Client: An arginine on a strand of my target, a type II toxin-antitoxin system HicA family toxin, has several binder side chains gathered around it.

The target sequence is MMQKLPALSGRETARVFERLGWEIARQRGSHIILVKKGHGVTLSVPDHKEIAKGTLRKLVNLAGITVEEFLDAMR

My starting minibinder, 74 residues long, is QDIRVDPSAYSPAELRILILGFRRLARGEGVATPEIRRAVRRAQRLVREGRIEAARREALRVYNLIFAELDAQQ

Here is the predicted structure of the unmutated complex.
Amino acid sequence: MMQKLPALSGRETARVFERLGWEIARQRGSHIILVKKGHGVTLSVPDHKEIAKGTLRKLVNLAGITVEEFLDAMR
Amino acid sequence: QDIRVDPSAYSPAELRILILGFRRLARGEGVATPEIRRAVRRAQRLVREGRIEAARREALRVYNLIFAELDAQQ
């Protein structure tokens, strides 16, 4: 379980969400902000070299997908 | 401006949902200042009134205010 999500940067994480249909609303500053049309959640990804695994799981849950769906989009 | 999302490409229904998402973000990040709350309420009112171009401009203002607050927390 603890090893299912890899070590990702904020920018890598945002790129995976882009593949899942999210749009970057802002890429500069302390956070990368992503939105998706028709979705009532806005994602805020810290622009760190490595995202805490708990933060990454929270983002995946907020996006309404499974960890497996997130990992599949990484490919 | 470093905004990549174009609110003019959002339908009124999508814009309403986008504004809700910004409100939720501000609350979740602890940056829901009185100014941001007022801007959100104004944007929501503009959508209800059918003033969609004004609502788009206010949604961008909400977004920029939130962004400035997030940056200030760094």
């Amino acid at each position: 379980m603890m090893q299912k999500l890899p070590a990702l940067s904020g920018r890598e994480t945002a790129r995976v969400f882009e593949r899942l249909g999210w749009e970057i609303a802002r890429q500069r500053g302390s956070h990368i902000i992503l939105v998706k049309k028709g979705h009532g959640v806005t994602l805020s990804v810290p622009d760190h070299k490595e995202i805490a695994k708990g933060t990454l799981r929270k983002l995946v849950n907020l996006a309404g997908i499974t960890v497996e769906e997130f990992l599949d989009a990484m490919r | 401006q470093d905004i990549r999302v174009d609110p003019s490409a959002y339908s009124p229904a999508e814009l309403r949902i986008l504004i809700l998402g910004f409100r939720r973000l501000a609350r979740g990040e602890g940056v829901a200042t009185p100014e941001i709350r007022r801007a959100v309420r104004r944007a929501q009112r503009l959508v209800r009134e059918g003033r969609i171009e004004a609502a788009r401009r206010e949604a961008l203002r909400v977004y920029n205010l939130i962004f400035a607050e997030l940056d200030a927390q760094q």

Consultant: That is the target's Arg26, in a site made of strands and loops. Every structure and binding outcome here is predicted by computation, and none is measured. I'll mark target residues as such; all others are the binder's.

Client: Val5, in a loop, rests against target Ala25. Is p.Val5Leu something I'd regret ordering, binding-wise?

Consultant: No, it improves predicted binding and becomes the baseline. Leucine meets the same alanine, and its longer nonpolar side chain may fill the space better.

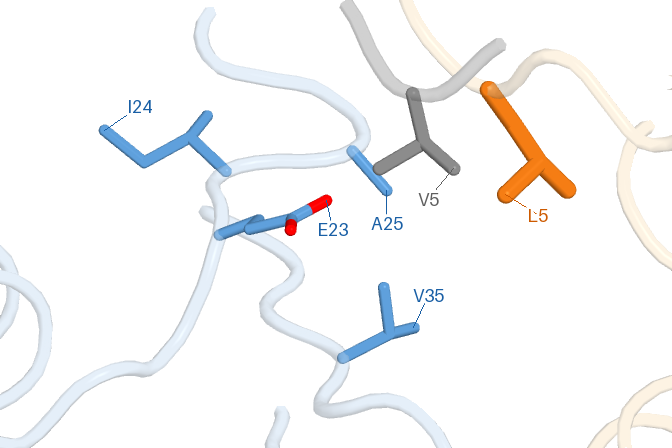
The p.Val5Leu change, old side chain gray and new orange, with target Glu23, Ile24, Ala25 and Val35 in blue. The close-ups each come from a single predicted structure, whose polar contacts are dashed; the text counts only contacts that most of the models share.

Client: Loop residue Tyr10 lies against target Lys37. Could you help me understand how p.Tyr10Leu affects recognition?

Consultant: Predicted recognition suffers badly, so Tyr10 stays. The variant has no reliable bound arrangement. A flat ring plausibly supports lysine's long hydrocarbon stem better than leucine can.

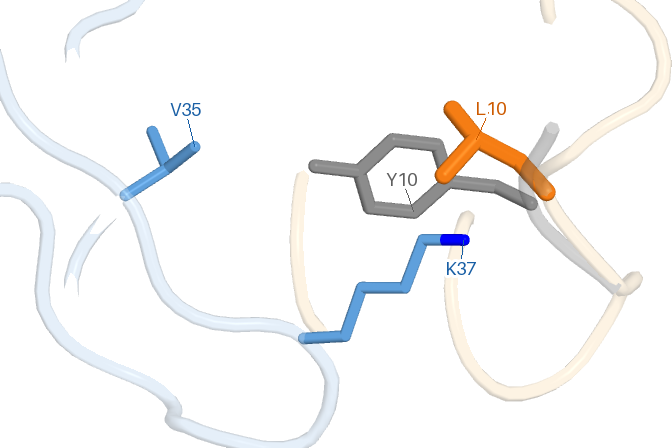
The p.Tyr10Leu variant laid onto the earlier pose, with target Val35 and Lys37.

Client: In helix 1, Gly21 grazes target Gly40, Val41 and Thr42, while Arg24 hydrogen-bonds to the backbone of that Gly40. Rank p.Gly21Asn/p.Arg24His against the baseline.

Consultant: The baseline is predicted to bind far more strongly, and stands. With no trustworthy pose, I can only infer that asparagine crowds a close approach, or that histidine cannot reach arginine's partner.

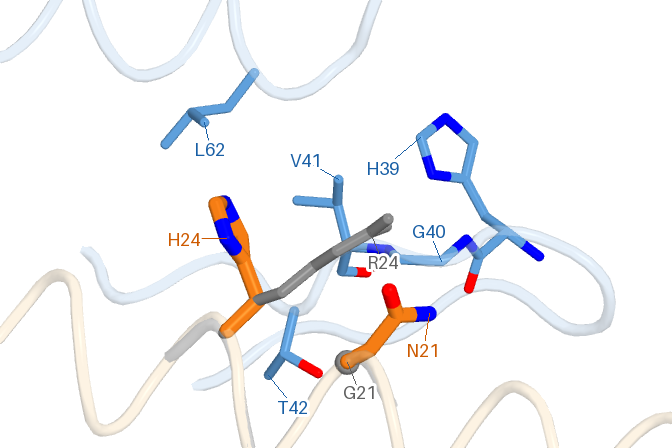
The p.Gly21Asn/p.Arg24His variant on the earlier pose, with target His39, Gly40, Val41, Thr42 and Leu62.

Client: Further along helix 1, Gly28 brushes target Lys58, and Glu29 brushes target His31 and Ser44. If the baseline acquires p.Gly28Gln/p.Glu29Leu, which way would binding move?

Consultant: Downward, the prediction says, so neither is kept. The binder's placement becomes uncertain, and such light original contacts don't explain the loss.

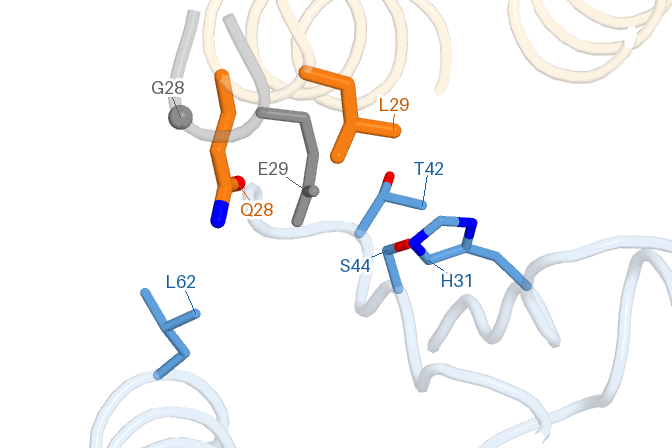
The p.Gly28Gln/p.Glu29Leu changes beside target His31, Thr42, Ser44 and Leu62.

Client: Take Glu29 alone, with its faint contact to target His31 and Ser44. Does p.Glu29Val retain less affinity than the baseline?

Consultant: Yes, far less is predicted, and we keep glutamate. No convincing complex emerges. Those polar neighbours may prefer a polar partner, and valine, branched close to the backbone, also suits helices poorly.

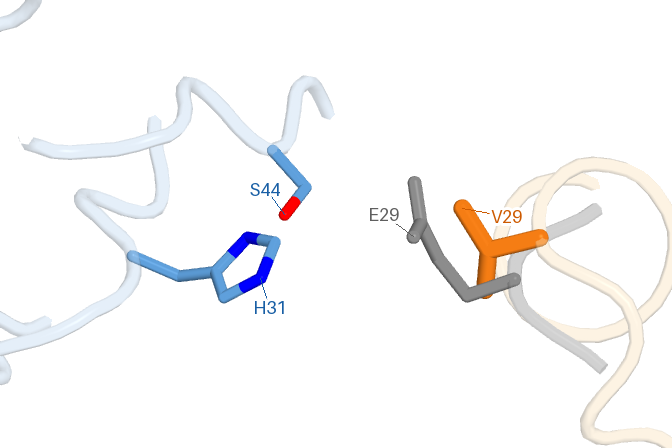
The p.Glu29Val change beside target His31 and Ser44.

Client: Arg24 bonds to target Gly40, and Glu29 skims target His31 and Ser44. True or false: p.Arg24Leu/p.Glu29Thr would boost affinity.

Consultant: False; computed affinity drops sharply, and the baseline holds. There is no dependable pose to inspect. Leucine cannot make arginine's side-chain hydrogen bond, and threonine branches like valine, so either could contribute.

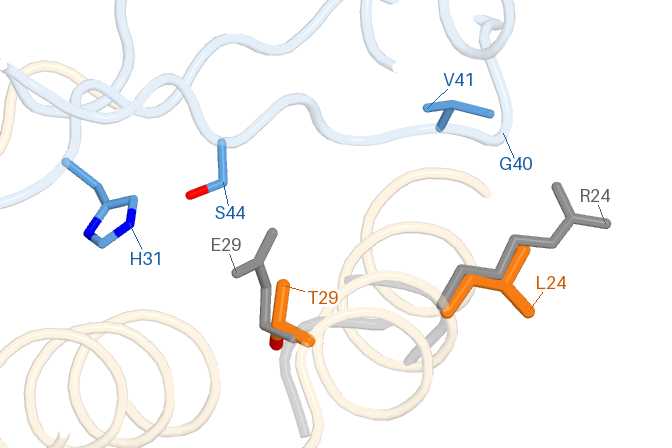
The p.Arg24Leu/p.Glu29Thr changes with target His31, Gly40, Val41 and Ser44.

Client: In helix 3, Phe67 presses on target Arg26 and Ile33. Would I regret ordering p.Phe67Val?

Consultant: No, modelled binding improves greatly, and this becomes the baseline, with Leu5 retained. Valine touches both of the same target residues. My inference is that a compact nonpolar group fits there, whereas a ring keeps the helix from settling.

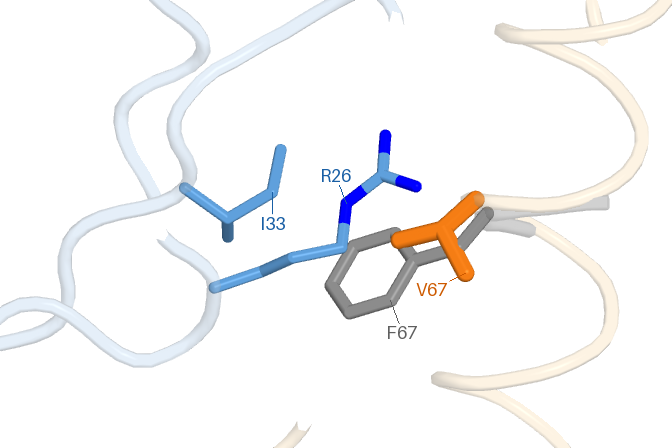
The p.Phe67Val change against target Arg26 and Ile33.

Client: Terminal Gln1 just reaches target Arg28. Leu70, in helix 3, contacts target His31 and makes a backbone hydrogen bond to target Ser30. I wonder what p.Gln1Phe/p.Leu70Met does to recognition.

Consultant: It looks essentially the same in the prediction, so the baseline stays. Phe1 finds no lasting partner. Met70 lacks the hydrogen bond but lies against target His31 and Ile33, perhaps an even trade.

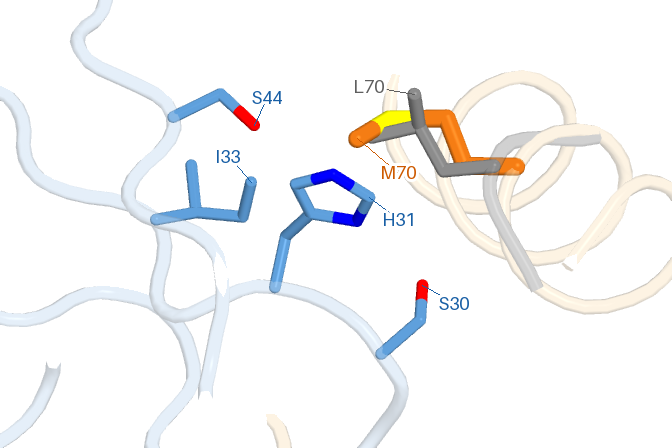
The p.Leu70Met change with target Ser30, His31, Ile33 and Ser44.

Client: Ile17, in helix 1, leans on the target's loop at Gly38 and His39. Which binds more strongly, p.Ile17Lys or the baseline?

Consultant: Neither; they are predicted to be about equivalent, and lysine isn't adopted. It keeps both contacts and adds a hydrogen bond to the backbone of target Gly38. Competition from water may leave that bond worth little.

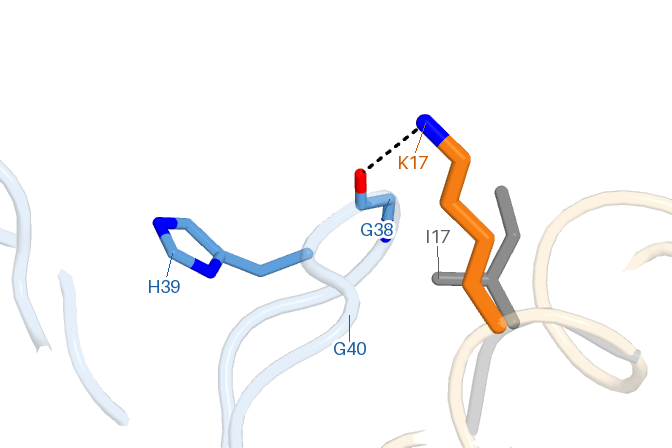
The p.Ile17Lys change beside target Gly38, His39 and Gly40.

Client: The backbone of loop residue Ala9 hydrogen-bonds to target Lys37, and Leu20 in helix 1 grazes target Gly40. Suppose the baseline acquires p.Ala9Glu/p.Leu20Trp: where does binding go?

Consultant: Downward, by the modelling, so the pair is dropped. Glu9 loses the bond and hardly meets the lysine despite their opposite charges, while Trp20 still only grazes the glycine. The lost bond may matter, but this round doesn't separate the changes.

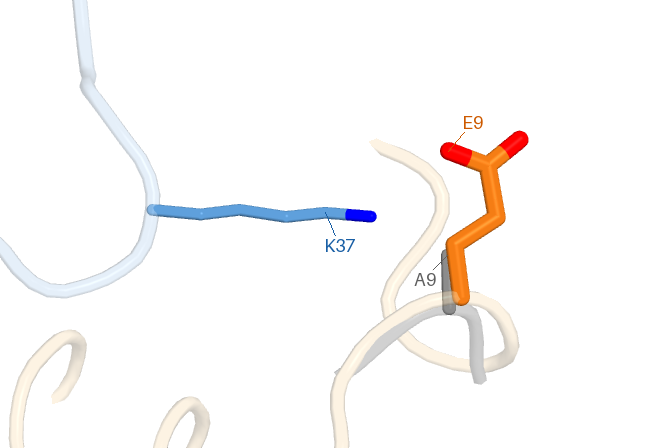
The p.Ala9Glu change beside target Lys37.

Client: In this baseline, loop residue Arg4 lightly touches target Ala25, and Glu14 in helix 1 sits against target Lys37. Does p.Arg4Phe/p.Glu14Trp retain less affinity?

Consultant: Yes, much less is expected, and neither carries forward. Phe4 has no steady contact. Trp14 lies on target Lys36 and Lys37, and Tyr63 gains packing on target Arg26, but Ala9 and Tyr10 both lose hold of target Lys37. Possibly tryptophan displaces them, though its effect isn't isolated.

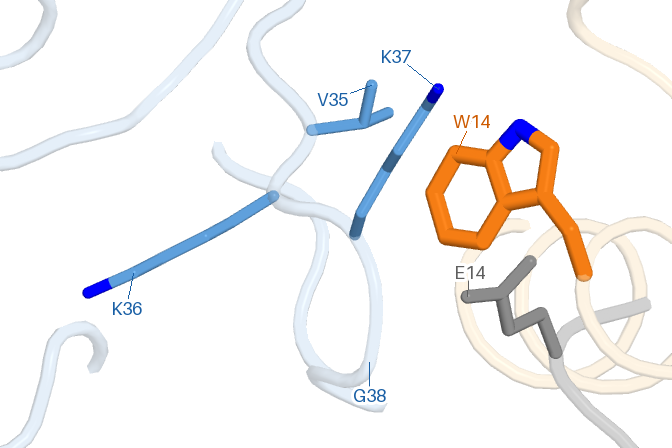
The p.Glu14Trp change with target Val35, Lys36, Lys37 and Gly38.

Client: Val67 nestles against target Arg26 and Ile33. True or false: p.Val67Tyr would raise affinity.

Consultant: False; predicted affinity falls steeply, so valine remains. Tyrosine keeps both contacts and hydrogen-bonds to the backbone of target Arg28. Tyr63 also gains packing on target Arg26, but Asp71 loses its salt bridge to that arginine. As with phenylalanine, a ring here seems too bulky for the surrounding interactions.

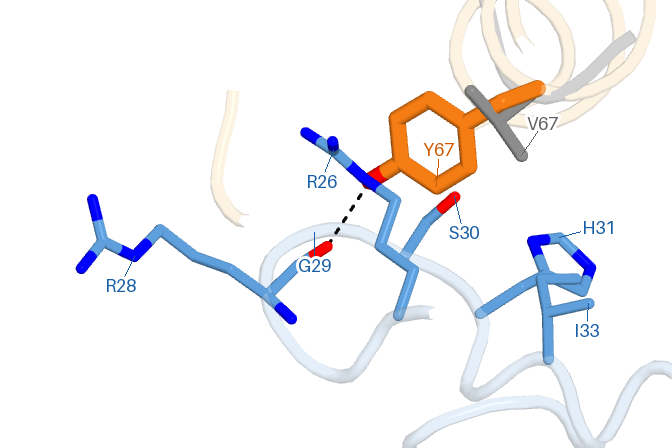
The p.Val67Tyr change among target Arg26, Arg28, Gly29, Ser30, His31 and Ile33.

Client: Leu25, in helix 1, rests on target Thr42. Help me understand the effect of p.Leu25Ala on recognition.

Consultant: Modelled recognition suffers severely, and leucine stays. The variant cannot be placed with confidence. Alanine is probably too short to cover the strand surface that leucine buries.

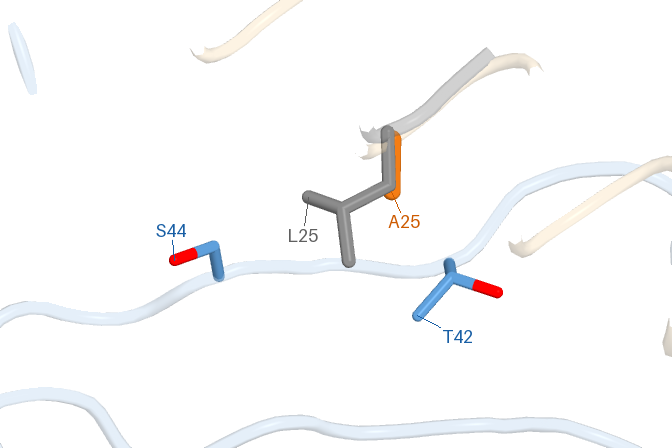
The p.Leu25Ala change beside target Thr42 and Ser44.

Client: Gln1 has only a glancing contact with target Arg28. How does p.Gln1Asp rank against the baseline?

Consultant: They look equivalent in predicted binding, so Gln1 stays. Aspartate forms no persistent contact, despite the positive charge nearby. The chain end may be too mobile to hold a salt bridge.

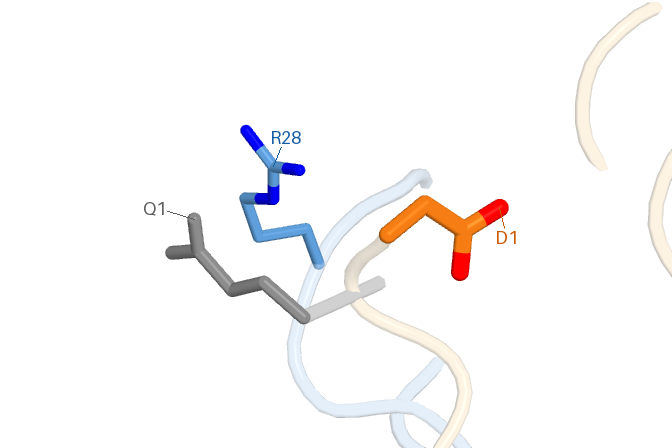
The p.Gln1Asp change near target Arg28.

Client: Back to Arg24, bonded to target Gly40, and Glu29, skimming target His31 and Ser44. With p.Arg24Asn/p.Glu29Asn, which direction would binding move?

Consultant: Downward, according to the prediction, leaving the baseline in place. Both asparagines only brush those partners, so the bond from position 24 is gone. Leu25 gains contact with target Ser44, but Tyr63 loses its bond to the backbone of target Arg26. Polarity alone seems insufficient; reach or charge may count.

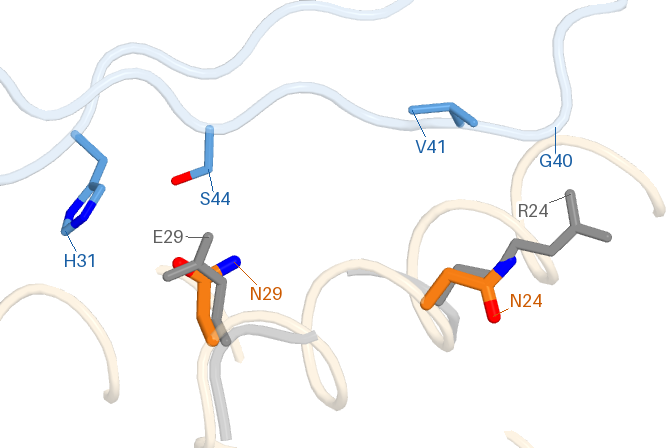
The p.Arg24Asn/p.Glu29Asn changes with target His31, Gly40, Val41 and Ser44.

Client: Ile17 contacts target Gly38 and His39. Tyr63, in helix 3, packs against target Ala25 and Ile33 and hydrogen-bonds to the target backbone at Ala25 and Arg26. Does p.Ile17Leu/p.Tyr63Leu retain less affinity?

Consultant: No, it is predicted to hold far more, and both changes join the baseline. Leu17 rests on target Gly38 and Gly40, while Leu63 gives up the bonds and scarcely touches target Ala25 and Ile33. Elsewhere, Ile3 now meets target Arg26, and Gly21 gains a backbone hydrogen bond to target Thr42. The binder may seat better overall, but neither change can be credited alone.

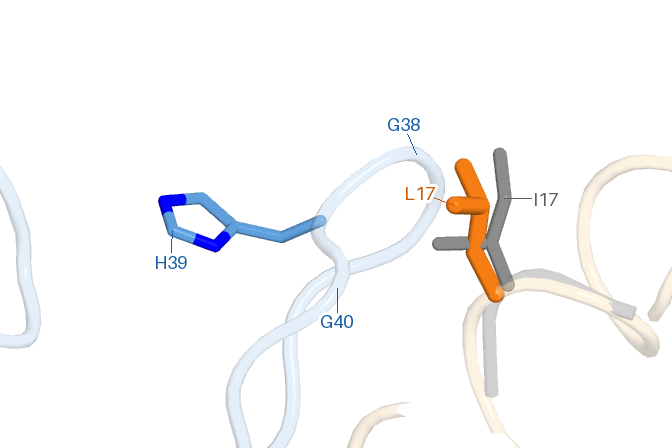
The p.Ile17Leu change beside target Gly38, His39 and Gly40.

Client: Leu17 now covers target Gly38 and Gly40. True or false: p.Leu17Thr would boost affinity.

Consultant: False; computed affinity stays about level, and leucine is kept. Threonine contacts target Gly38 and His39, suggesting that this loop accepts a smaller, polar neighbour.

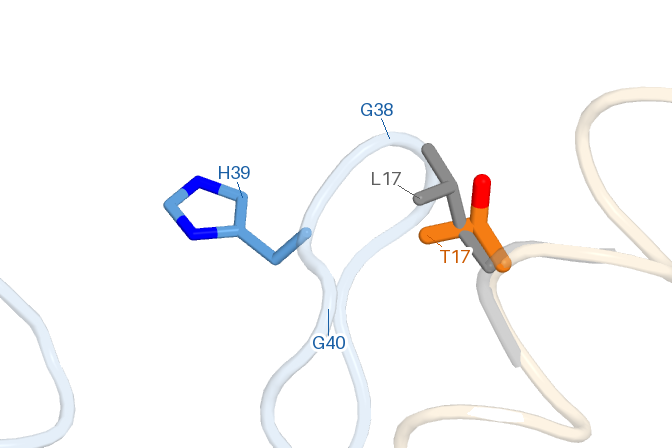
The p.Leu17Thr change with target Gly38, His39 and Gly40.

Client: Starting from that same leucine on target Gly38 and Gly40, would I regret ordering p.Leu17Gln?

Consultant: Not really; predicted binding is essentially unchanged, and the baseline stands. Glutamine leans on target His39. Position 17 appears tolerant, which hints that position 63 matters in the earlier paired gain, though no round tests it alone.

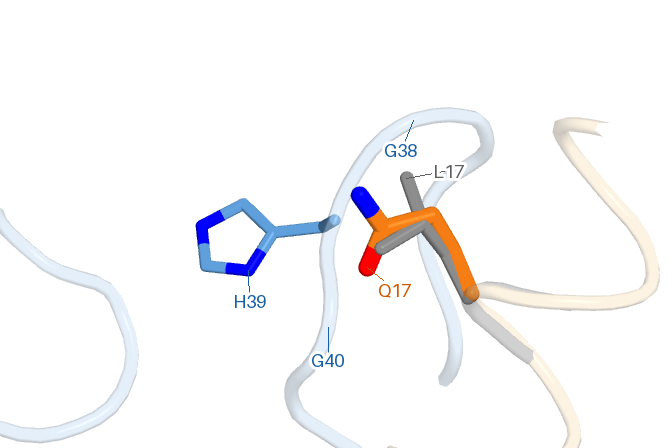
The p.Leu17Gln change near target Gly38, His39 and Gly40.

Client: In helix 1, Leu18 sits on target Val35, and the Gly21 backbone bonds to target Thr42. I wonder how p.Leu18Trp/p.Gly21Ile affects recognition.

Consultant: It suffers greatly in the prediction, so both are set aside. No credible bound pose results. Each change adds bulk where the helix approaches the target, and either might force the surfaces apart.

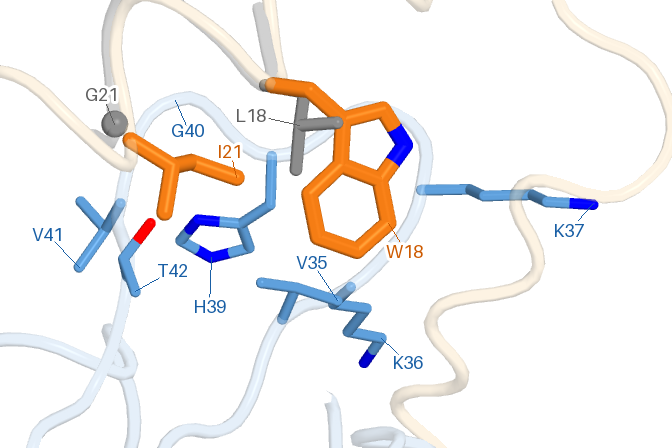
The p.Leu18Trp/p.Gly21Ile variant on the earlier pose, with target Val35, Lys36, Lys37 and His39 through Thr42.

Client: Which design ranks best overall?

Consultant: The one carrying p.Val5Leu/p.Ile17Leu/p.Tyr63Leu/p.Phe67Val. Its predicted binding is far better than the starting design's, and its interface is modelled with confidence.

Its sequence is QDIRLDPSAYSPAELRLLILGFRRLARGEGVATPEIRRAVRRAQRLVREGRIEAARREALRVLNLIVAELDAQQ

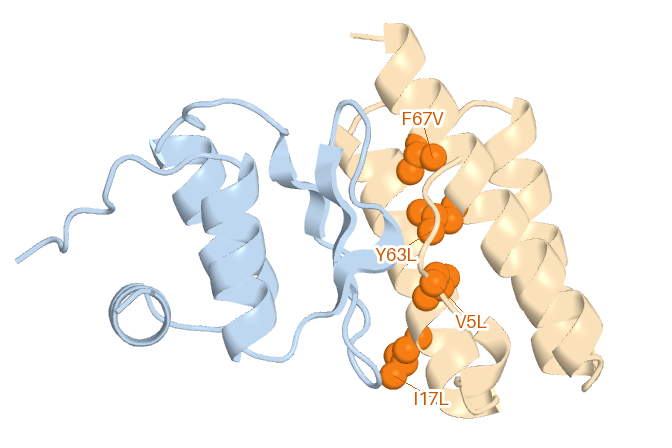
The whole final complex, target pale blue and binder pale orange, with side chains that differ from the start as orange spheres.

Client: So what does this target want from a binder?

Consultant: The predictions favor moderately sized nonpolar side chains over its strands: Leu5 by target Ala25, Leu25 on target Ile33 and Thr42, and Val67 on target Arg26 and Ile33. Leu18 covers target Val35, and Leu63 is favored alongside Leu17, though positions 18 and 63 are only changed in pairs.

Around that packing, the favored design holds target Lys37 with the Tyr10 ring, Glu14 and the Ala9 backbone. Tiny Gly21 bonds to target Thr42, and long Arg24 reaches the backbone of target Gly40, although the evidence for both comes from combined changes. Arg4 pairs backbone to backbone with target Ala25, and acidic Asp71 engages target Arg26 and Ser30. Glu29 looks worth keeping despite its light contacts, while positions 1 and 17 accept varied chemistry.

The predictions argue against aromatic rings at 67, leucine at 10, alanine at 25 and valine at 29, and they suggest caution about added bulk at 14, 18 or 21. They favor a side chain that fits its space over one that merely adds a hydrogen bond.